Interviewer: The site on this WYL domain-containing protein from Romboutsia mixes greasy side chains with exposed backbone and acidic residues. How does a small helical binder cover the nonpolar parts while satisfying the polar groups beside them?

The target sequence is: MTFNYCDYNYKKELVYRTYKDSQDKKQYTVTPIGLILKEDHYYLVTIHNKYNDLTNYRVDRMKDVIVLDEDGRSLKEIKGYEDGKFNAAIYAKKNFKMFSGDDCEVVLRINKNLLNLVIDELGDDVKLHKIDDDTFQASFNAQYGTGLTKWVLQLGADANVISPAELREDVRKSLEDMIKLYR

The starting 73-residue binder is: HRDRRREAREPLQDLLDFIFEELPNNDRFIAFLVLLIKKAAKEKRSPEEVFAPIIQEFQERHPDILRRFLRRR

Structure prediction before any mutation:
Amino acid sequence: MTFNYCDYNYKKELVYRTYKDSQDKKQYTVTPIGLILKEDHYYLVTIHNKYNDLTNYRVDRMKDVIVLDEDGRSLKEIKGYEDGKFNAAIYAKKNFKMFSGDDCEVVLRINKNLLNLVIDELGDDVKLHKIDDDTFQASFNAQYGTGLTKWVLQLGADANVISPAELREDVRKSLEDMIKLYR
Amino acid sequence: HRDRRREAREPLQDLLDFIFEELPNNDRFIAFLVLLIKKAAKEKRSPEEVFAPIIQEFQERHPDILRRFLRRR
Repeated sequence: MTFNYCDYNYKKELVYRTYKDSQDKKQYTVTPIGLILKEDHYYLVTIHNKYNDLTNYRVDRMKDVIVLDEDGRSLKEIKGYEDGKFNAAIYAKKNFKMFSGDDCEVVLRINKNLLNLVIDELGDDVKLHKIDDDTFQASFNAQYGTGLTKWVLQLGADANVISPAELREDVRKSLEDMIKLYR
Repeated sequence: HRDRRREAREPLQDLLDFIFEELPNNDRFIAFLVLLIKKAAKEKRSPEEVFAPIIQEFQERHPDILRRFLRRR
């Protein structure tokens, strides 16, 4: 199938993505392999015509959709999908978390109020140890970057980054900048 | 915002996953679903209104797949 892909502007209008330094609408040619409904948005999971990776697109951001008469690429061509089967739950867990990965081990000290949230978001990937009746240590592997920092910041004052030191410092700097906005 | 909407979405996703796993050469079927979703969005119809007739038509064409899904739970 082919389509054009869009971004929202500040007026909430869809604006076409273009080729670099061009007014020409970028055309995407893909093989659909799955459809995921998440948080009231449909995501089309695809094989790109040129790359050997899976990519997803929001259906609401797609325009000018054309179904080609040709058969697409086989999912069996993609590493990890040699059986030709797509598991949406596994894909969503791996691909819709901004901080999934193994770059670093994160250690948090959390209040019990966060246990449900932490277990819901990290599942079997988090190790929990009781410190006292109200306080727990949570450890998990993650991709170091802004996605991880943003996720930690959303936990609020009930979470404290113990390690790594770089993440702790990134959180501290973000809080300093945020305080300046509320003065 | 109601639990009914969450419950409907969860069974629909499970059904779609099962159909896509069992149906060979499903790329055109998925592309057709995308066209239906976009048409329903233009008509301001809900996702449930879009998928109900598709599930019904699929049941008529592939009753064996749907029976297997219902047995899995």

Designer: Every structure and binding effect here is a computational prediction, and none is a measurement. The binder's first two helices lie against target strand residues including Pro32, Leu35, Leu37 and Tyr42, with the second also reaching Val59, Met62 and Val67. Each mutant is compared with the parent, the best design so far.

Interviewer: Would p.Ala31Val with p.Pro47Leu hurt the binder's grip?

Designer: Yes, it is predicted to weaken binding. The binder's Ala31 nestles against target Met1 and Val67, while its Pro47 grazes Tyr42. The mutant has no reliable docked arrangement. Valine may crowd a space suited to a methyl group, but either replacement could be responsible.

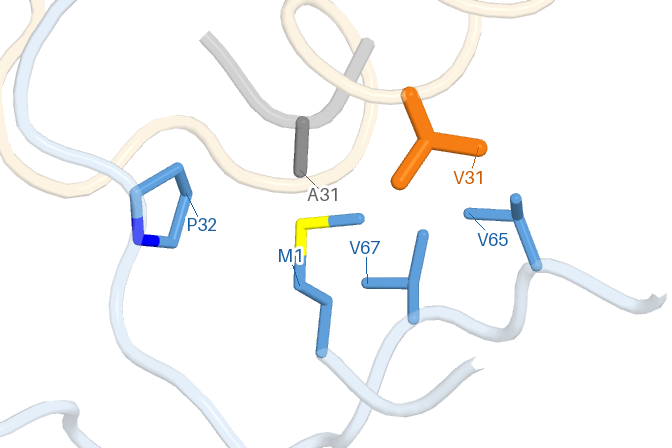
Replacement p.Ala31Val beside target Met1, Pro32, Val65 and Val67, with the old side chain gray, the new one orange and target residues blue. Here and below, any dashes link polar atoms that lie close in one sampled model; only those that persist from model to model count as bonds in the text.

Interviewer: Is p.Lys38Glu enhancing, neutral or detrimental?

Designer: Strongly detrimental to predicted affinity. The binder's Lys38, on the second helix, hydrogen-bonds to the backbone of target Val59 and Met62. Glutamate cannot donate those bonds and would put negative charge near carbonyl oxygens and target Asp60. That may be why no convincing complex emerges.

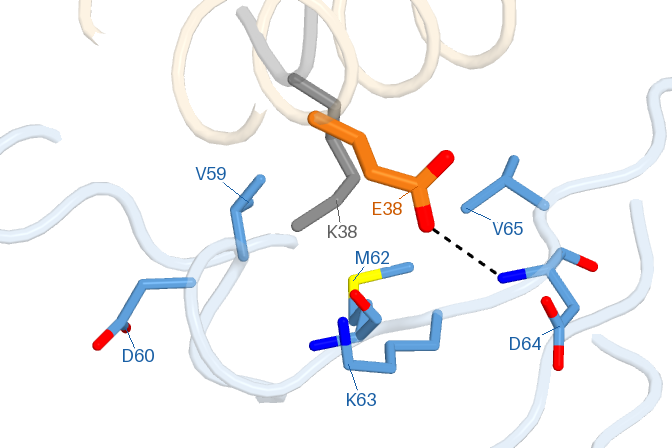
Replacement p.Lys38Glu near target Val59, Asp60, Met62 and Lys63.

Interviewer: With p.Asn26Val and p.Lys38Pro, does the binder hold on as well as before?

Designer: No, it is predicted to hold far less well, and its placement becomes uncertain. The binder's loop residue Asn26 only brushes target Pro32. Proline removes the lysine's hydrogen bonds and tends to disrupt helices, making it the likelier cause, though the effects aren't separated.

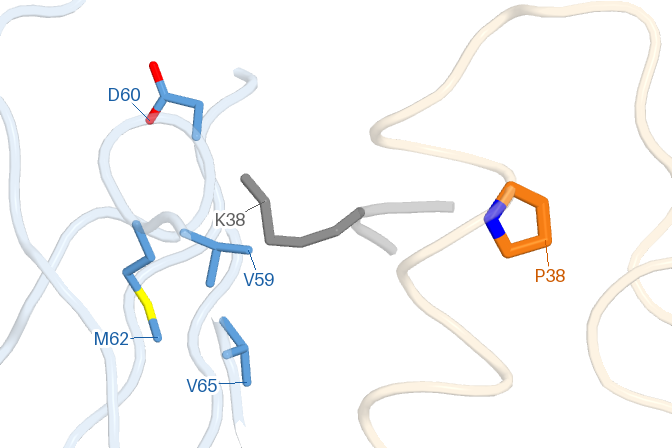
Replacement p.Lys38Pro, with the mutant laid onto the parent's pose, near target Val59, Asp60 and Met62.

Interviewer: What impact does p.Arg9Leu have?

Designer: Predicted binding strength is essentially unaffected. In the binder's opening loop, arginine and leucine both rest against target Leu37. This contact apparently needs only some hydrocarbon, which either supplies.

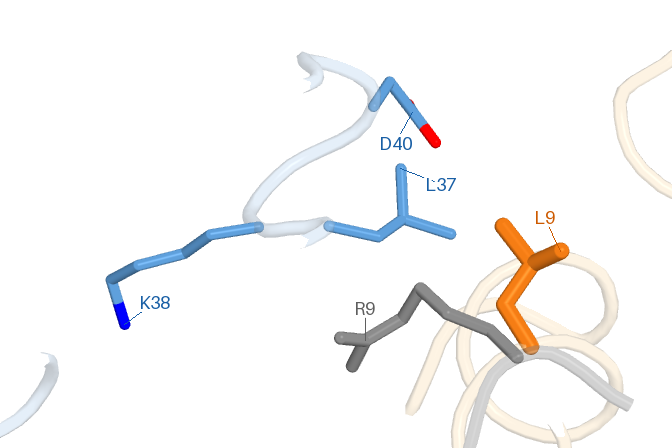
Replacement p.Arg9Leu near target Leu37, Lys38 and Asp40.

Interviewer: What would you expect p.Glu21Trp to do?

Designer: Probably nothing, going by the prediction. Glu21, on the binder's first helix, skims target Phe86 and Asn87, and tryptophan leans on Lys85 instead. A large ring at this edge seems to add little.

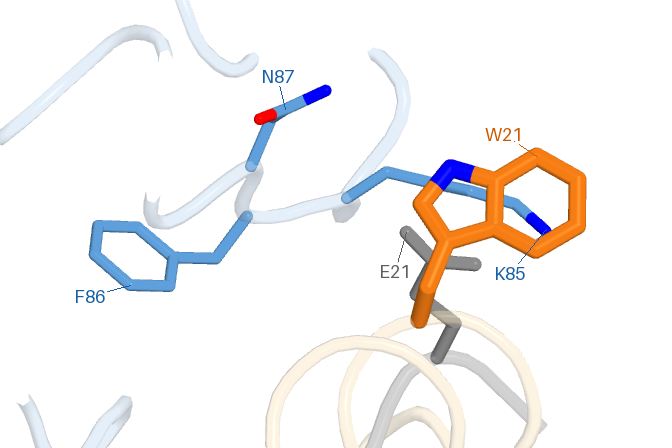
Replacement p.Glu21Trp near target Lys85, Phe86 and Asn87.

Interviewer: Is binding lower or higher after p.Leu33Ile?

Designer: Neither; it computes as about the same. The binder's Leu33 sits against target Leu35, which isoleucine scarcely reaches. Binder Ile30 also loses target Gly34, while binder Arg9 picks up Asp40. These small changes may offset each other.

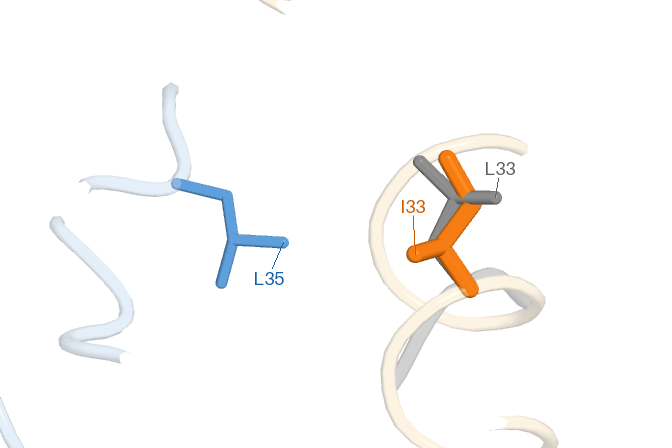
Replacement p.Leu33Ile beside target Leu35.

Interviewer: Would p.Asn26Phe with p.Lys38Thr loosen the grip?

Designer: Yes, predicted binding weakens greatly, with no dependable binding mode. Threonine is probably too short to reach the target backbone at Val59 and Met62 as lysine does. Phenylalanine, replacing a light touch on target Pro32, may contribute too.

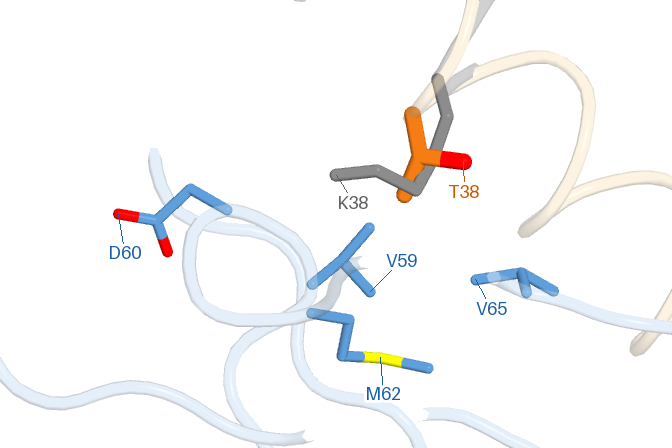
Replacement p.Lys38Thr near target Val59, Asp60, Met62 and Val65.

Interviewer: How would you classify p.Asp27His?

Designer: Neutral, as modelled. Asp27, early in the binder's second helix, hydrogen-bonds to the backbone of target Gly72. Histidine lies against target Thr31 and Pro32 without that bond, and binder Arg28 loses its bond to the Asp69 backbone. Those polar links appear replaceable.

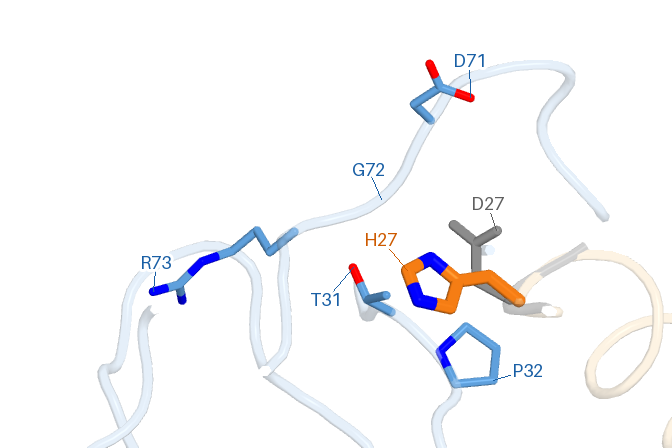
Replacement p.Asp27His near target Thr31, Pro32 and Gly72.

Interviewer: Does the mutant with p.Leu33Trp and p.Lys38Asn hold on as well?

Designer: No, it is predicted to hold less well, and it finds no trustworthy position. Tryptophan could be too bulky against target Leu35, and asparagine lacks lysine's reach and charge toward the target backbone. Either could explain the loss.

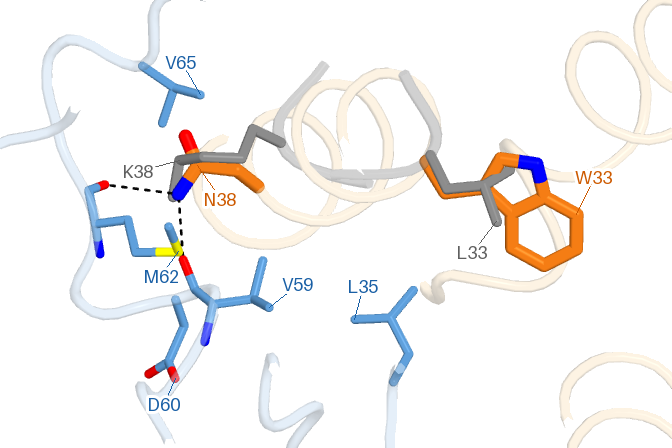
Replacements p.Lys38Asn and p.Leu33Trp near target Leu35, Val59 and Met62.

Interviewer: What is the impact of p.Arg5Val with p.Leu16Phe?

Designer: Predicted binding strength increases, and this mutant becomes the parent. Valine gives up the salt bridge from the binder's opening loop to target Asp40. On the first helix, Leu16 makes no lasting target contact, whereas phenylalanine reaches Leu35. Binder Arg28 also gains a bond to the target's Glu70 backbone. The ring covering a greasy patch is a plausible cause, but neither replacement is tested alone.

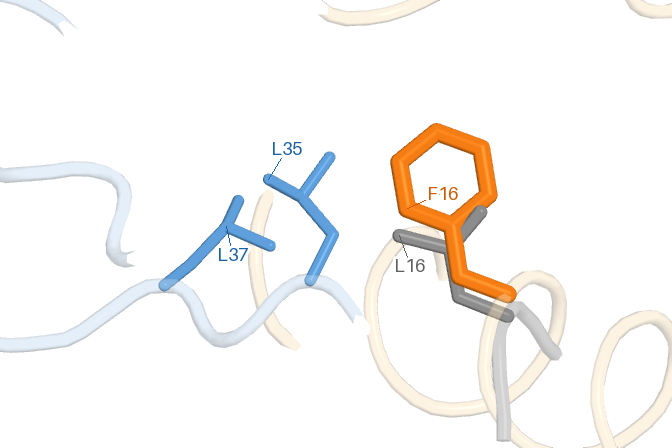
Replacement p.Leu16Phe near target Leu35 and Leu37.

Interviewer: What do you expect from p.Asp17Val with p.Ala31Phe?

Designer: Probably much weaker binding; the prediction yields no credible complex. The binder's Asp17 hardly meets target Ala88, while Ala31 fits against Met1 and Val67. Both mutants that enlarge Ala31 fare worse, suggesting limited room, although each carries another replacement.

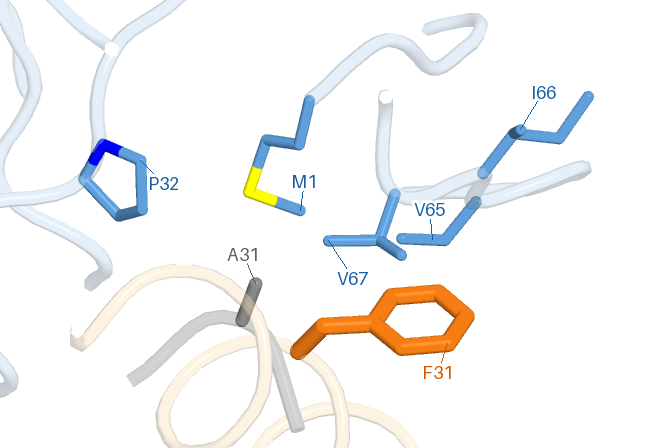
Replacement p.Ala31Phe near target Met1, Pro32, Val65 and Val67.

Interviewer: Lower or higher after p.Leu12Val?

Designer: Neither, in the model. Leu12, on the binder's first helix, is only marginally in touch with target Leu37 and Tyr42. Valine settles against Tyr42, while binder Phe20 gains target Phe86 and binder Ile30 gains target Leu35. The contacts don't explain why this brings no benefit.

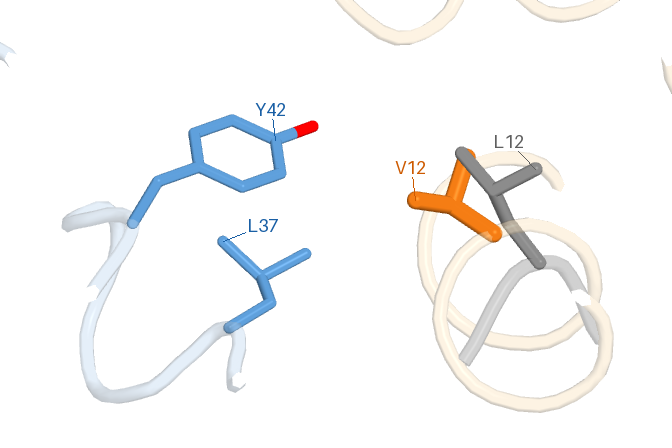
Replacement p.Leu12Val beside target Leu37 and Tyr42.

Interviewer: Would p.Ile37Tyr hurt the grip?

Designer: Yes, it is expected to weaken binding. The binder's Ile37, on the second helix, fits among target Leu35, Tyr42 and Val59. Tyrosine keeps the latter two but trades Leu35 for Asp60. Binder Phe20 gains target Ile33 and Phe86, while binder Arg28 exchanges its backbone bonds and Asp71 salt bridge for a salt bridge to Asp69. I infer that this hollow suits a compact aliphatic group better than a long, polar-tipped ring.

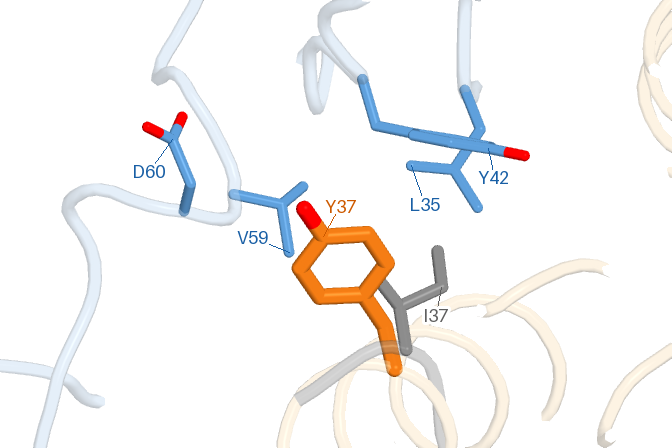
Replacement p.Ile37Tyr among target Leu35, Tyr42, Val59 and Asp60.

Interviewer: Is p.Ile30Val enhancing, neutral or detrimental?

Designer: Neutral for predicted affinity. The binder's Ile30 spans target Pro32, Ile33 and Gly34, and the shorter valine keeps only Pro32. Binder Phe20 moves onto target Pro32 and Ile33, and binder Leu12 onto Tyr42. That may compensate both for the trimming and for the bonds that binder Asp27 and Arg28 lose to the target backbone.

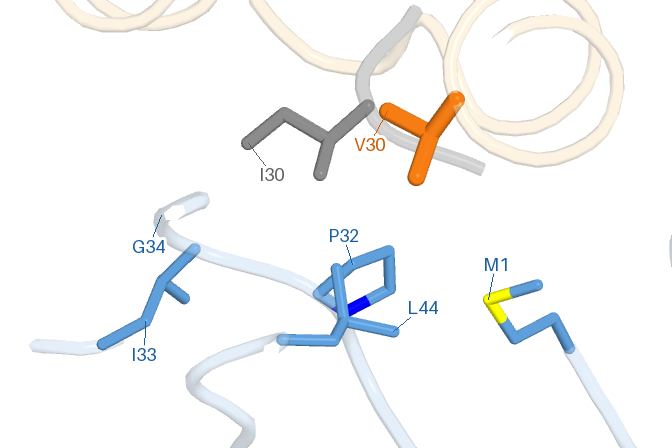
Replacement p.Ile30Val near target Pro32, Ile33 and Gly34.

Interviewer: Does the p.Asp27Leu mutant hold on as well as its parent?

Designer: Yes, and far better in the prediction, so it becomes the parent. Aspartate touches target Thr31 and Pro32 and bonds to the Gly72 backbone; leucine lies against Pro32 and Val67. The binder shifts, bringing its Leu12 onto target Tyr42 and its Phe20 onto Pro32 and Ile33, while its Arg28 lets go of target Asp69, Glu70 and Asp71.

Histidine here also removes the acid, with no gain, and p.Ile30Val brings similar neighboring contacts, again with none. So the benefit probably comes from leucine's nonpolar fit between Pro32 and Val67.

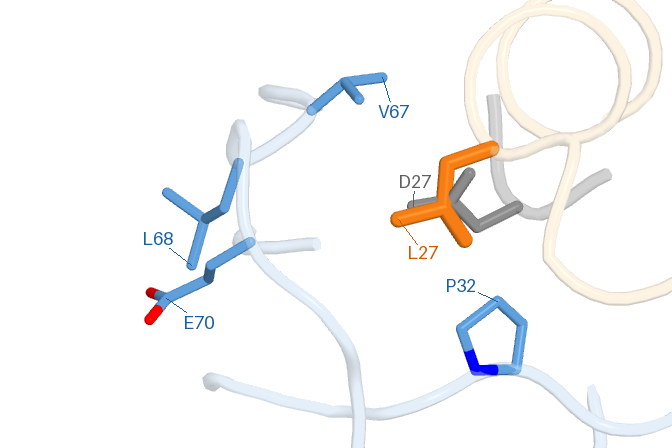
Replacement p.Asp27Leu, with the old binder laid onto the new pose, near target Pro32, Val67, Leu68 and Glu70.

Interviewer: What impact do p.Gln13Arg and p.Phe16Trp have together?

Designer: Predicted binding strength decreases sharply, and the docking becomes unreliable. The binder's Gln13 hydrogen-bonds to the backbone of target Leu35 and Leu37, and its Phe16 now covers Leu35 and Tyr42. Arginine cannot copy an amide's pairing of donor and acceptor, and tryptophan may overfill the space. Their shares of the loss are unknown.

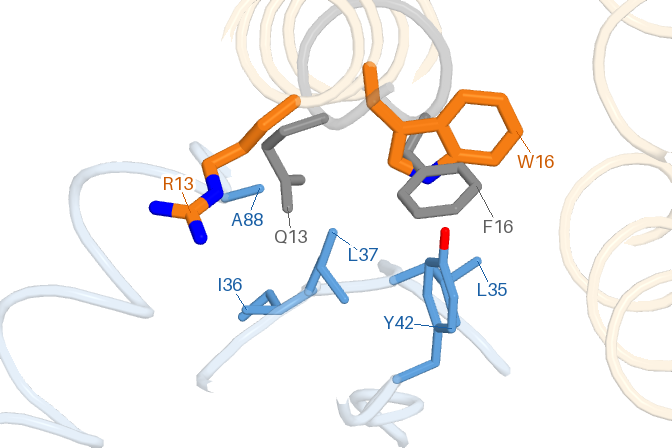
Replacements p.Phe16Trp and p.Gln13Arg near target Leu35, Ile36, Leu37 and Tyr42.

Interviewer: And what would you expect from p.Pro47Ala?

Designer: Probably nothing, as computed. Pro47, on the binder's third helix, rests on target Leu37, whereas alanine just grazes Leu37 and Tyr42. This contact seems to contribute little.

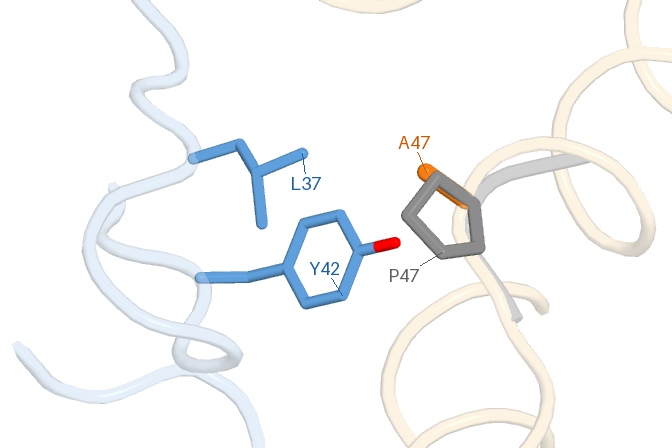
Replacement p.Pro47Ala near target Leu37 and Tyr42.

Interviewer: Which design comes out best overall?

Designer: The one carrying p.Arg5Val, p.Leu16Phe and p.Asp27Leu. Its interface is modelled with confidence, and it is predicted to bind far better than the start.

Its sequence is: HRDRVREAREPLQDLFDFIFEELPNNLRFIAFLVLLIKKAAKEKRSPEEVFAPIIQEFQERHPDILRRFLRRR

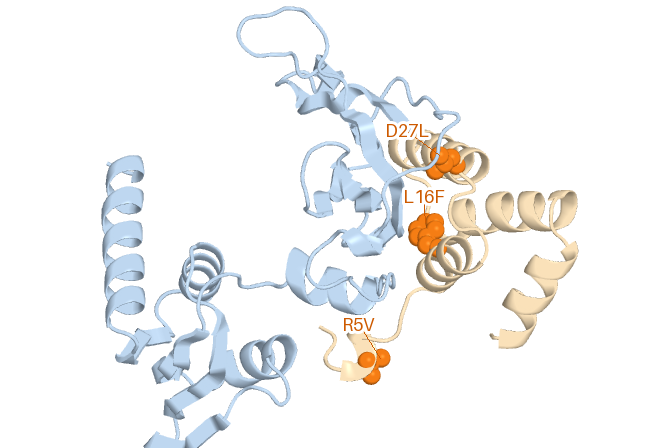
The final complex, with the target pale blue, the binder pale orange and side chains that differ from the start as orange spheres.

Interviewer: So what does this target want from a binder?

Designer: The predictions favor well-fitted nonpolar cover. On the binder's first helix, that means Phe16 over target Leu35 and Tyr42, and Phe20 along Pro32 through Leu35. On the second, it means Leu27 against target Pro32 and Val67, the clearest single gain, with Val34 against Leu44 and Met62, and Ile37 among Leu35, Tyr42 and Val59.

They also favor keeping the binder's Lys38, which ends up against target Met62 and Lys63. Every mutant that replaces it fares worse, though only glutamate is tested alone. Binder Gln13, bonded to the target backbone, and the small Ala31 look worth keeping too, on evidence from paired replacements.

The tested single replacements at binder positions 9, 12, 21, 30, 33 and 47 make little predicted difference, and Arg28's polar links appear expendable. Avoid an acid at 38 and tyrosine at 37, and be wary of extra bulk at 31 or tryptophan at 16 or 33.